# Editing a minibinder against an ABM domain-containing protein

This site asks a binder to cover hydrophobic surface while satisfying the charges around it. On the target, an ABM domain-containing protein from Alphaproteobacteria, a mostly helical patch sets tyrosine, leucine, proline and phenylalanine among glutamates, arginines and a lysine. Shielding such charges from water is costly unless they find polar partners.

Target sequence: MICRYAFFVGTVREGMDEAMRDYVMETMLPLWRRFDGAEQVRVLFGVEQDPDGDPIPLVLAISYQDEAAMNKALESPARYEAKELLPGFFERFLDGHLLHYVMEINSFEPDRS

Starting binder, 87 residues: SSMDIKLTPEQEKKAKKLSKKMYKRLLKEGKINPKITEKIFKQYFMAFLRQFIAKYPELADEVLENPEVQEEFYEMLIEYLKMFDLN

Here is the predicted structure of the unmutated complex.
Amino acid sequence: MICRYAFFVGTVREGMDEAMRDYVMETMLPLWRRFDGAEQVRVLFGVEQDPDGDPIPLVLAISYQDEAAMNKALESPARYEAKELLPGFFERFLDGHLLHYVMEINSFEPDRS
Amino acid sequence: SSMDIKLTPEQEKKAKKLSKKMYKRLLKEGKINPKITEKIFKQYFMAFLRQFIAKYPELADEVLENPEVQEEFYEMLIEYLKMFDLN
């Protein structure tokens, strides 16, 4: 399995944290959930980070069975609908930019006493 | 903030014409993914234009009318599109 991470890097505009989270969950997430072939959609909001790191208030993590499934999802109509919303999102909520990373998932259960 | 930038009706008309012209050029030069529609591109174009005007308010009419300023704007636009994975 693989995950495509979209890192929303930047500073949330003053007073906009709650409004940004609401917009993400109510408007953007329904589009992200419609990506063809997605196995799991996770929305991660920043809670705490190292003080010297670039600020990352939001991460979108979408998992796929393999690269072919991911490539199909990236061609979904919903993916292009989501791209249409991004300029408005950055104008309203985030002084920043986007970075993408595709990573291999290896998952394990924790040890239990 | 670039959200506070309001274009006059005349500026809006010129911006839409410039958006269409630059979209065609980007396609021809291979600088934009051909699956990105003109409608989607226009959203990015207008957002970037407002950011440019917010930073350089004295160039608001020049970017819409002056080819030399438009060439500089075009090069900046290419880098903006790369940031959003539109190339």

Every structure and outcome here is computed rather than measured, with effects on binding inferred from models of the complex.

## Round 1: K35→W

The binder loop edit K35→W is predicted to be deleterious. K35 lies against target E75 and Y80 and forms a salt bridge with E75, whereas the variant cannot be placed reliably. Tryptophan's extra surface probably fails to replace the charge pairing, and the starting binder remains the working design.

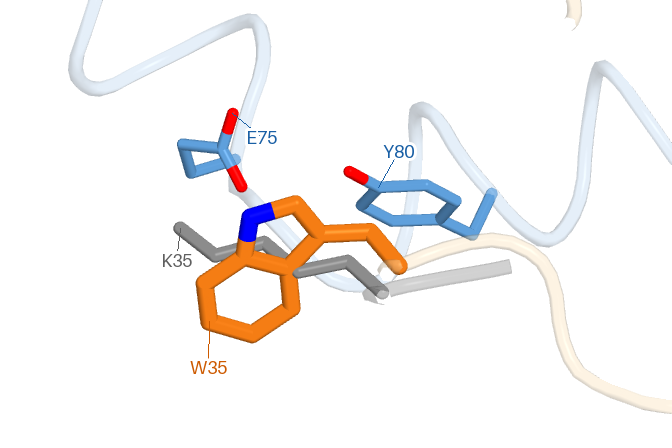
K35→W beside target E75 and Y80, with the old side chain gray, the new one orange and target residues blue. Each close-up shows one of several predicted models, with close polar atoms joined by dashes; the text follows the consensus of the predictions, so the two can differ.

## Round 2: M3→F, K20→L and M83→Q

Together, M3→F, K20→L and M83→Q are predicted to be deleterious and are dropped. Binder M3, in a loop, touches target R92, and M83, in helix 4, touches target H97. K20 in helix 1 has no stable target partner. The variant has no dependable binding mode, and no single edit can be blamed.

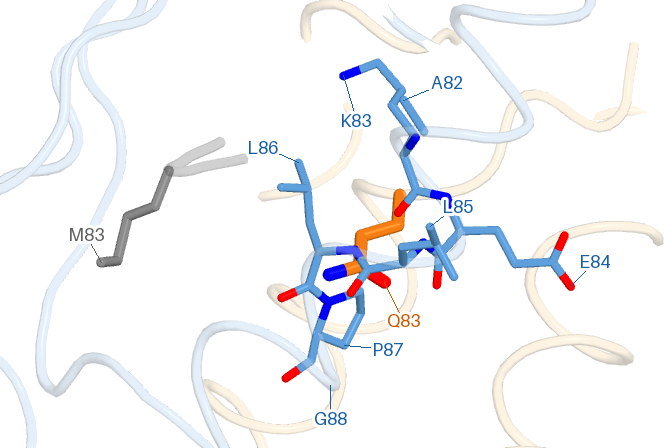
M83→Q, with the variant overlaid on the earlier pose, beside target residues A82 through G88.

## Round 3: M83→K

M83→K is predicted to be strongly beneficial and enters the working design. The new lysine gives up methionine's contact with target H97 without finding a steady replacement, while binder K39 gains packing against target E84. Lysine may suit a solvent-facing position and let the interface settle differently, although the contacts alone do not explain so large a gain.

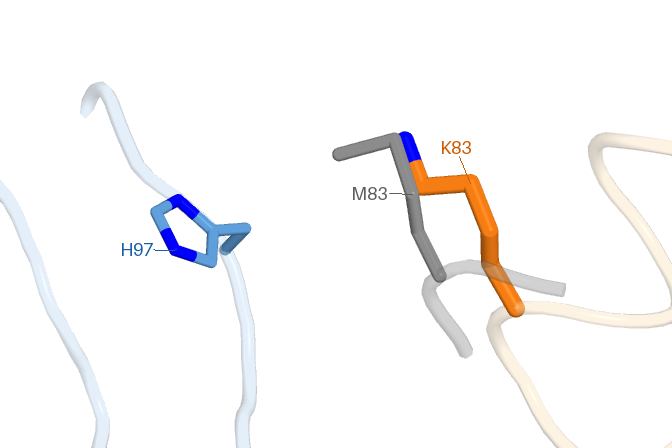
M83→K beside target H97.

## Round 4: Q43→A

In helix 2, Q43→A is predicted to be beneficial and is carried forward. Both side chains only graze target E84 and P87, but binder A47, one turn along, gains packing against target P87 and E91. Alanine is small and favors helices, so it plausibly helps this stretch sit closer.

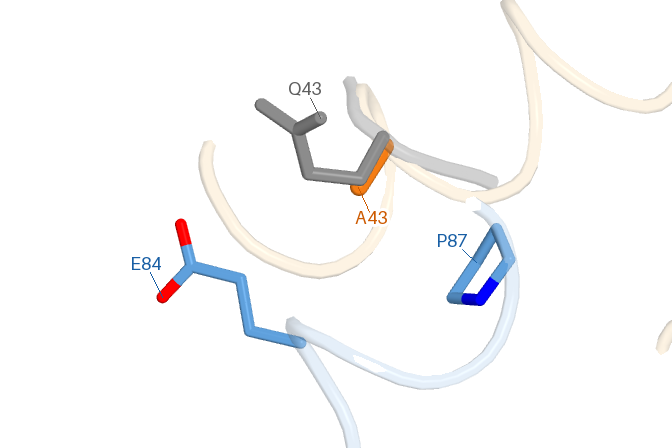
Q43→A beside target E84 and P87.

## Round 5: M3→S

The prediction for M3→S is neutral, so methionine stays. Binder M3 rests against target E91 and R92, while serine scarcely reaches E91. This packing near the binder's N-terminus appears to contribute little.

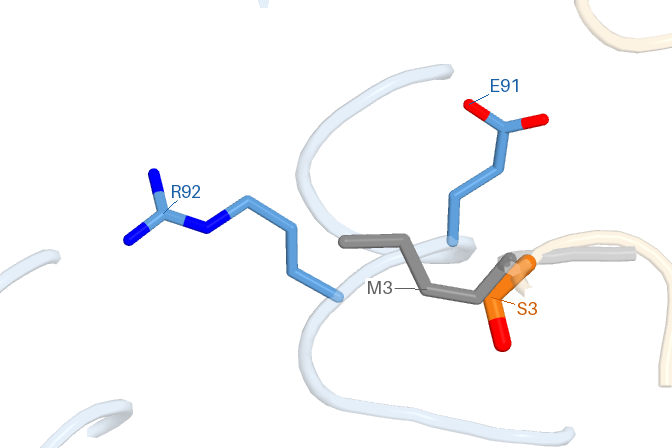
M3→S beside target E91 and R92.

## Round 6: Y44→V

Y44→V, in helix 2, is predicted to be strongly deleterious and is discarded. The tyrosine hydrogen-bonds to the backbone of target K83 and lies against target K83 and P87. With valine, no credible complex emerges. Valine lacks both the ring and the hydroxyl and is a poor helix former, any of which could matter.

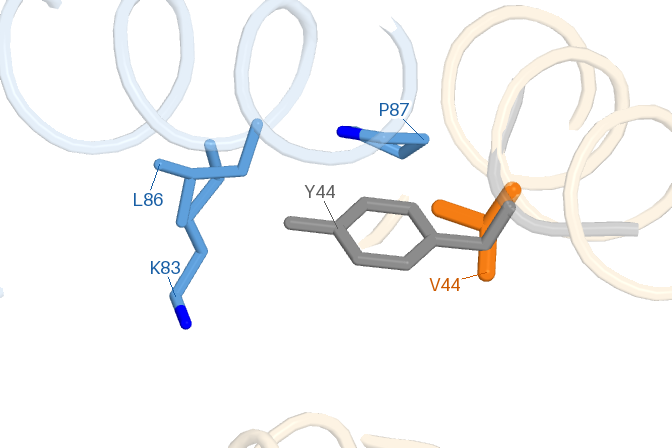
Y44→V, with the variant overlaid on the earlier pose, beside target K83, L86 and P87.

## Round 7: V63→I

The helix 3 edit V63→I is predicted to be neutral and is not kept. Neither residue makes lasting contact with the target, and the binder seems to accommodate the extra carbon.

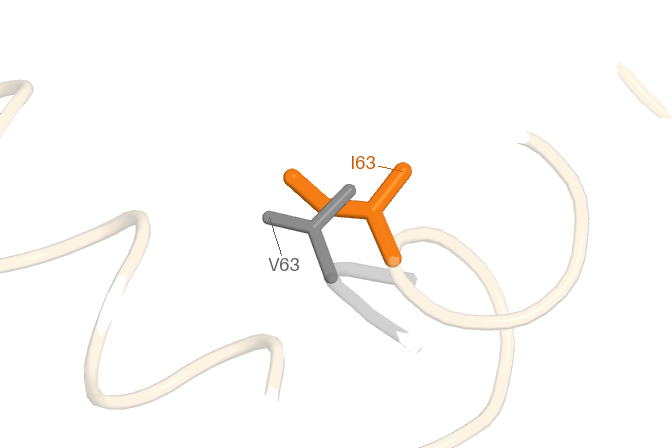
V63→I, with no target residue close enough to draw.

## Round 8: K39→I

A strongly deleterious effect is predicted for K39→I, so lysine stays. From helix 2, K39 both packs against target E84 and forms a salt bridge with it. Isoleucine only brushes that glutamate and cannot pair with its charge, which suggests that the position needs reach and a positive tip.

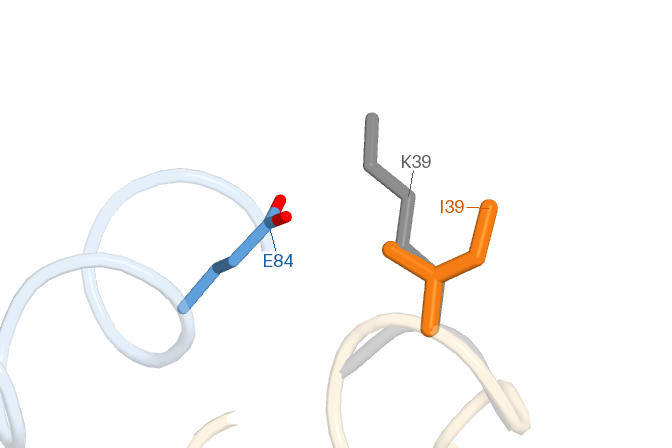
K39→I beside target E84.

## Round 9: I36→M, I40→V and Y80→F

The binder edits I36→M, I40→V and Y80→F are jointly predicted to be strongly deleterious. In the working design, loop residue I36 and helix 2 residue I40 cover target Y80, with I40 also meeting target E84. The binder's own Y80, in helix 4, grazes target P87. The variant cannot be positioned with confidence and is dropped. A poorer fit around the target tyrosine is one possible cause, but the edits are not separated.

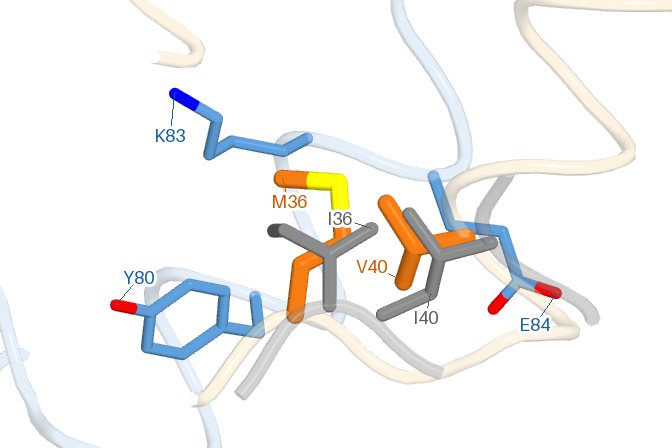
I40→V and I36→M beside target Y80, K83 and E84.

## Round 10: M3→E, K24→E and D61→E

Combining M3→E, K24→E and D61→E is predicted to be neutral, leaving the working design unchanged. Binder E3 keeps the packing against target E91 and R92, while positions 24 and 61, in helices 1 and 3, have no steady target contact before or after. The salt bridge from binder D85 to target R4 disappears, hinting that it is dispensable.

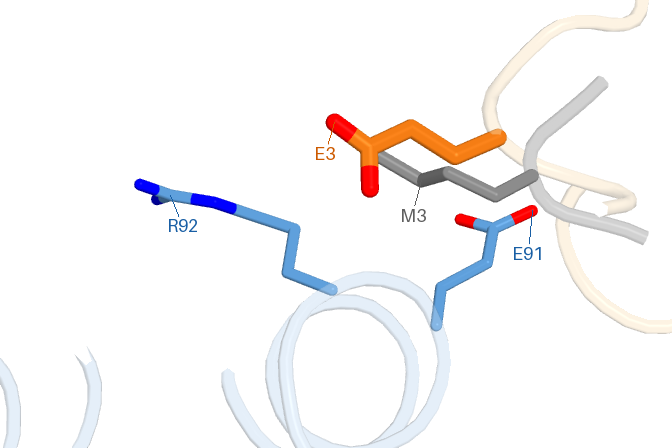
M3→E beside target E91 and R92.

## Round 11: K35→L, F84→Y and L86→Q

As a set, K35→L, F84→Y and L86→Q are predicted to be strongly deleterious and are rejected. Binder F84, in helix 4, nestles against target L86 and F90 and hydrogen-bonds through its backbone to target K83, which binder loop residue L86 also touches. No reliable complex is found after the edits. Leucine at position 35 cannot form the salt bridge to target E75, and the other edits add polarity to packing side chains, so any of them may contribute.

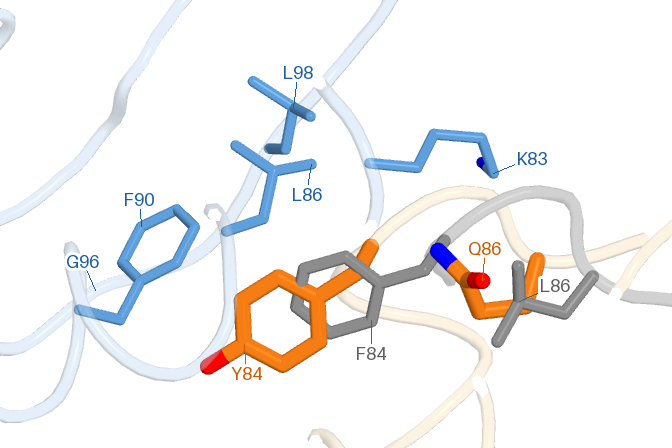
Binder edits F84→Y and L86→Q beside target K83, L86, F90, G96 and L98.

## Round 12: I36→V, I40→V and A47→V

I36→V, I40→V and A47→V are predicted to be deleterious in combination, and none is kept. Binder V36 still reaches target Y80, but V40 loses it and retains only target E84. V47 preserves the contacts with target P87 and E91. Elsewhere, binder A43 gains packing against target E84, while F84 loses target L86 and D85 loses its salt bridge to target R4. Thinner hydrophobic coverage may explain the decline.

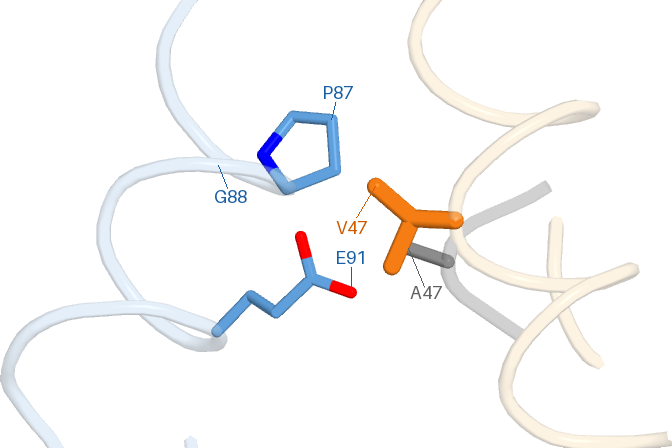
A47→V beside target P87, G88 and E91.

## Round 13: S19→R, L26→M and D61→E

Together, S19→R, L26→M and D61→E are predicted to be beneficial, and all three join the working design. None of these positions, in helices 1 and 3, steadily contacts the target before or after, and binder A47 loses its packing against target P87 and E91. The contacts do not explain the gain, though an effect on the binder's own fold is possible.

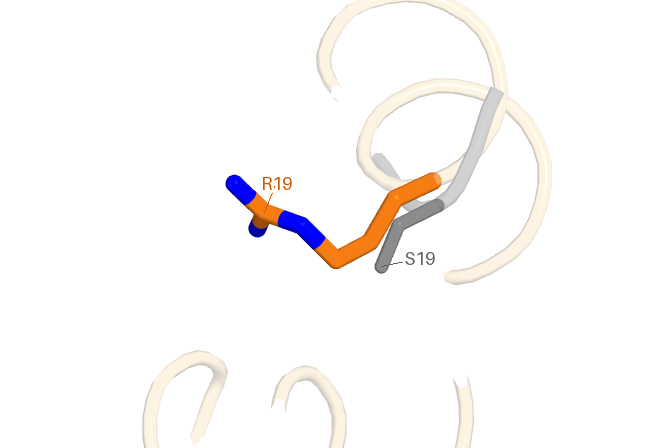
S19→R, with no target residue close enough to draw.

## Round 14: M3→E, K20→L and V63→L

The prediction for M3→E, K20→L and V63→L is deleterious, so they are set aside. Here binder E3 loses methionine's contacts with target E91 and R92, and positions 20 and 63 still have no stable target partner. Because losing that packing is neutral in round 5, suspicion falls on the leucines. K20→L also appears in round 2, but is not isolated in either case.

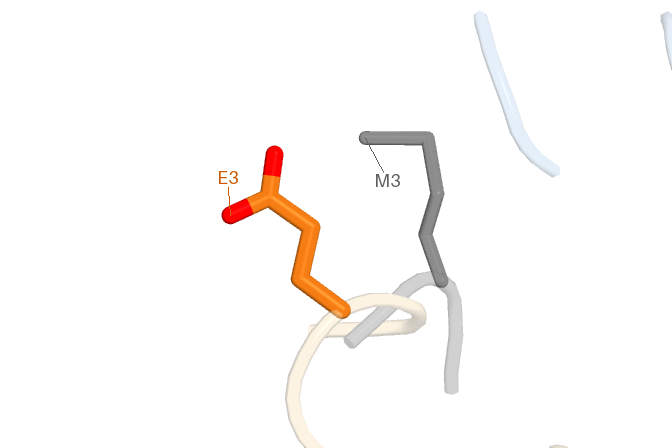
M3→E, with the old binder overlaid on the new pose and no target residue close enough to draw.

## Round 15: K35→I, A47→K and F84→Y

K35→I, A47→K and F84→Y are collectively predicted to be strongly deleterious and are not adopted. They remove the charge that pairs with target E75, put a long side chain where alanine skims target P87 and E91, and add a hydroxyl to the ring against target L86 and F90. The variant has no trustworthy placement, so the cause stays unresolved.

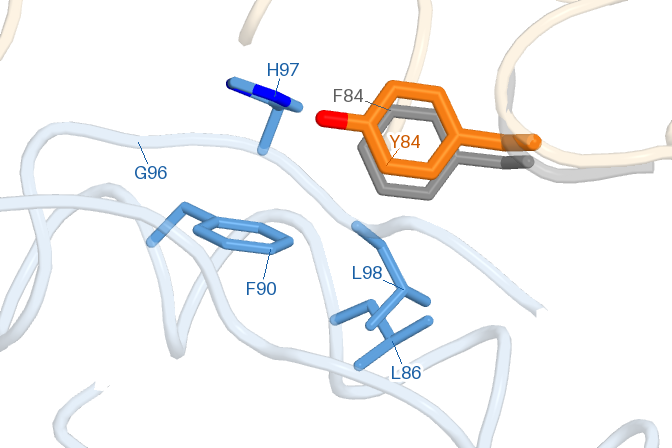
F84→Y beside target L86, F90, G96, H97 and L98.

## Round 16: I40→W

I40→W is predicted to be strongly deleterious, and isoleucine stays. Binder I40 fits against target Y80 and E84, while the tryptophan variant yields no convincing complex. The indole is probably too bulky for that space.

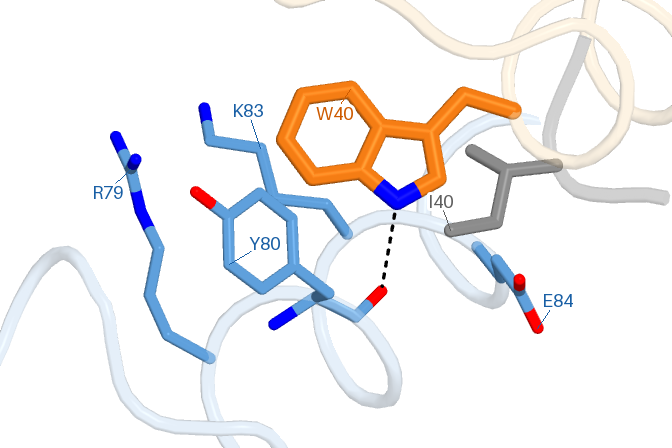
I40→W beside target R79, Y80, K83 and E84.

## The resulting design

The best design overall is the working design from round 13, carrying S19→R, L26→M, Q43→A, D61→E and M83→K. Relative to the start, these edits are together predicted to be strongly beneficial, and the interface is modelled with confidence.

Final sequence: SSMDIKLTPEQEKKAKKLRKKMYKRMLKEGKINPKITEKIFKAYFMAFLRQFIAKYPELAEEVLENPEVQEEFYEMLIEYLKKFDLN

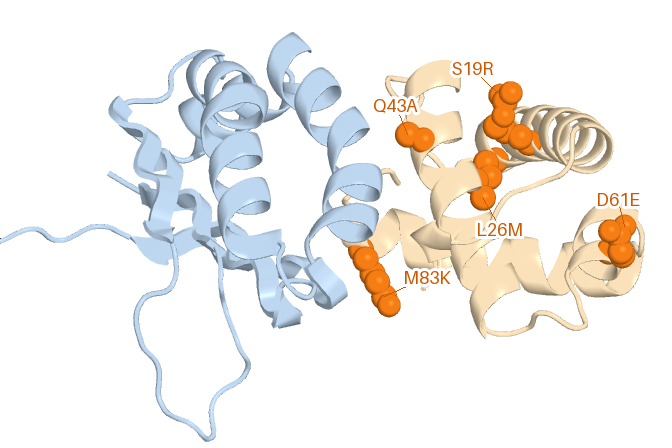
The final complex, with the target pale blue, the binder pale orange and side chains that differ from the start as orange spheres.

## What this target wants from a binder

The predictions favor hydrophobic packing bordered by complementary charges. Single edits give the clearest support to lysines at binder positions 35 and 39, paired with target E75 and E84, to tyrosine at 44 against target K83 and P87, and to a medium-sized aliphatic residue, isoleucine, at 40 against target Y80.

Combined edits give weaker support to nonpolar side chains elsewhere: binder I36 on target Y80, binder F84 on target L86 and F90, and binder L86 on target K83. The salt bridge from binder R50 to target E91 appears in both the starting and final models but is untested.

Beside these contacts, the predictions prefer alanine to glutamine at binder position 43 and lysine to methionine at 83, while position 3 can tolerate serine. They argue against trading the lysines at 35 and 39 for hydrophobic residues, shrinking Y44, or putting a bulky ring at position 40.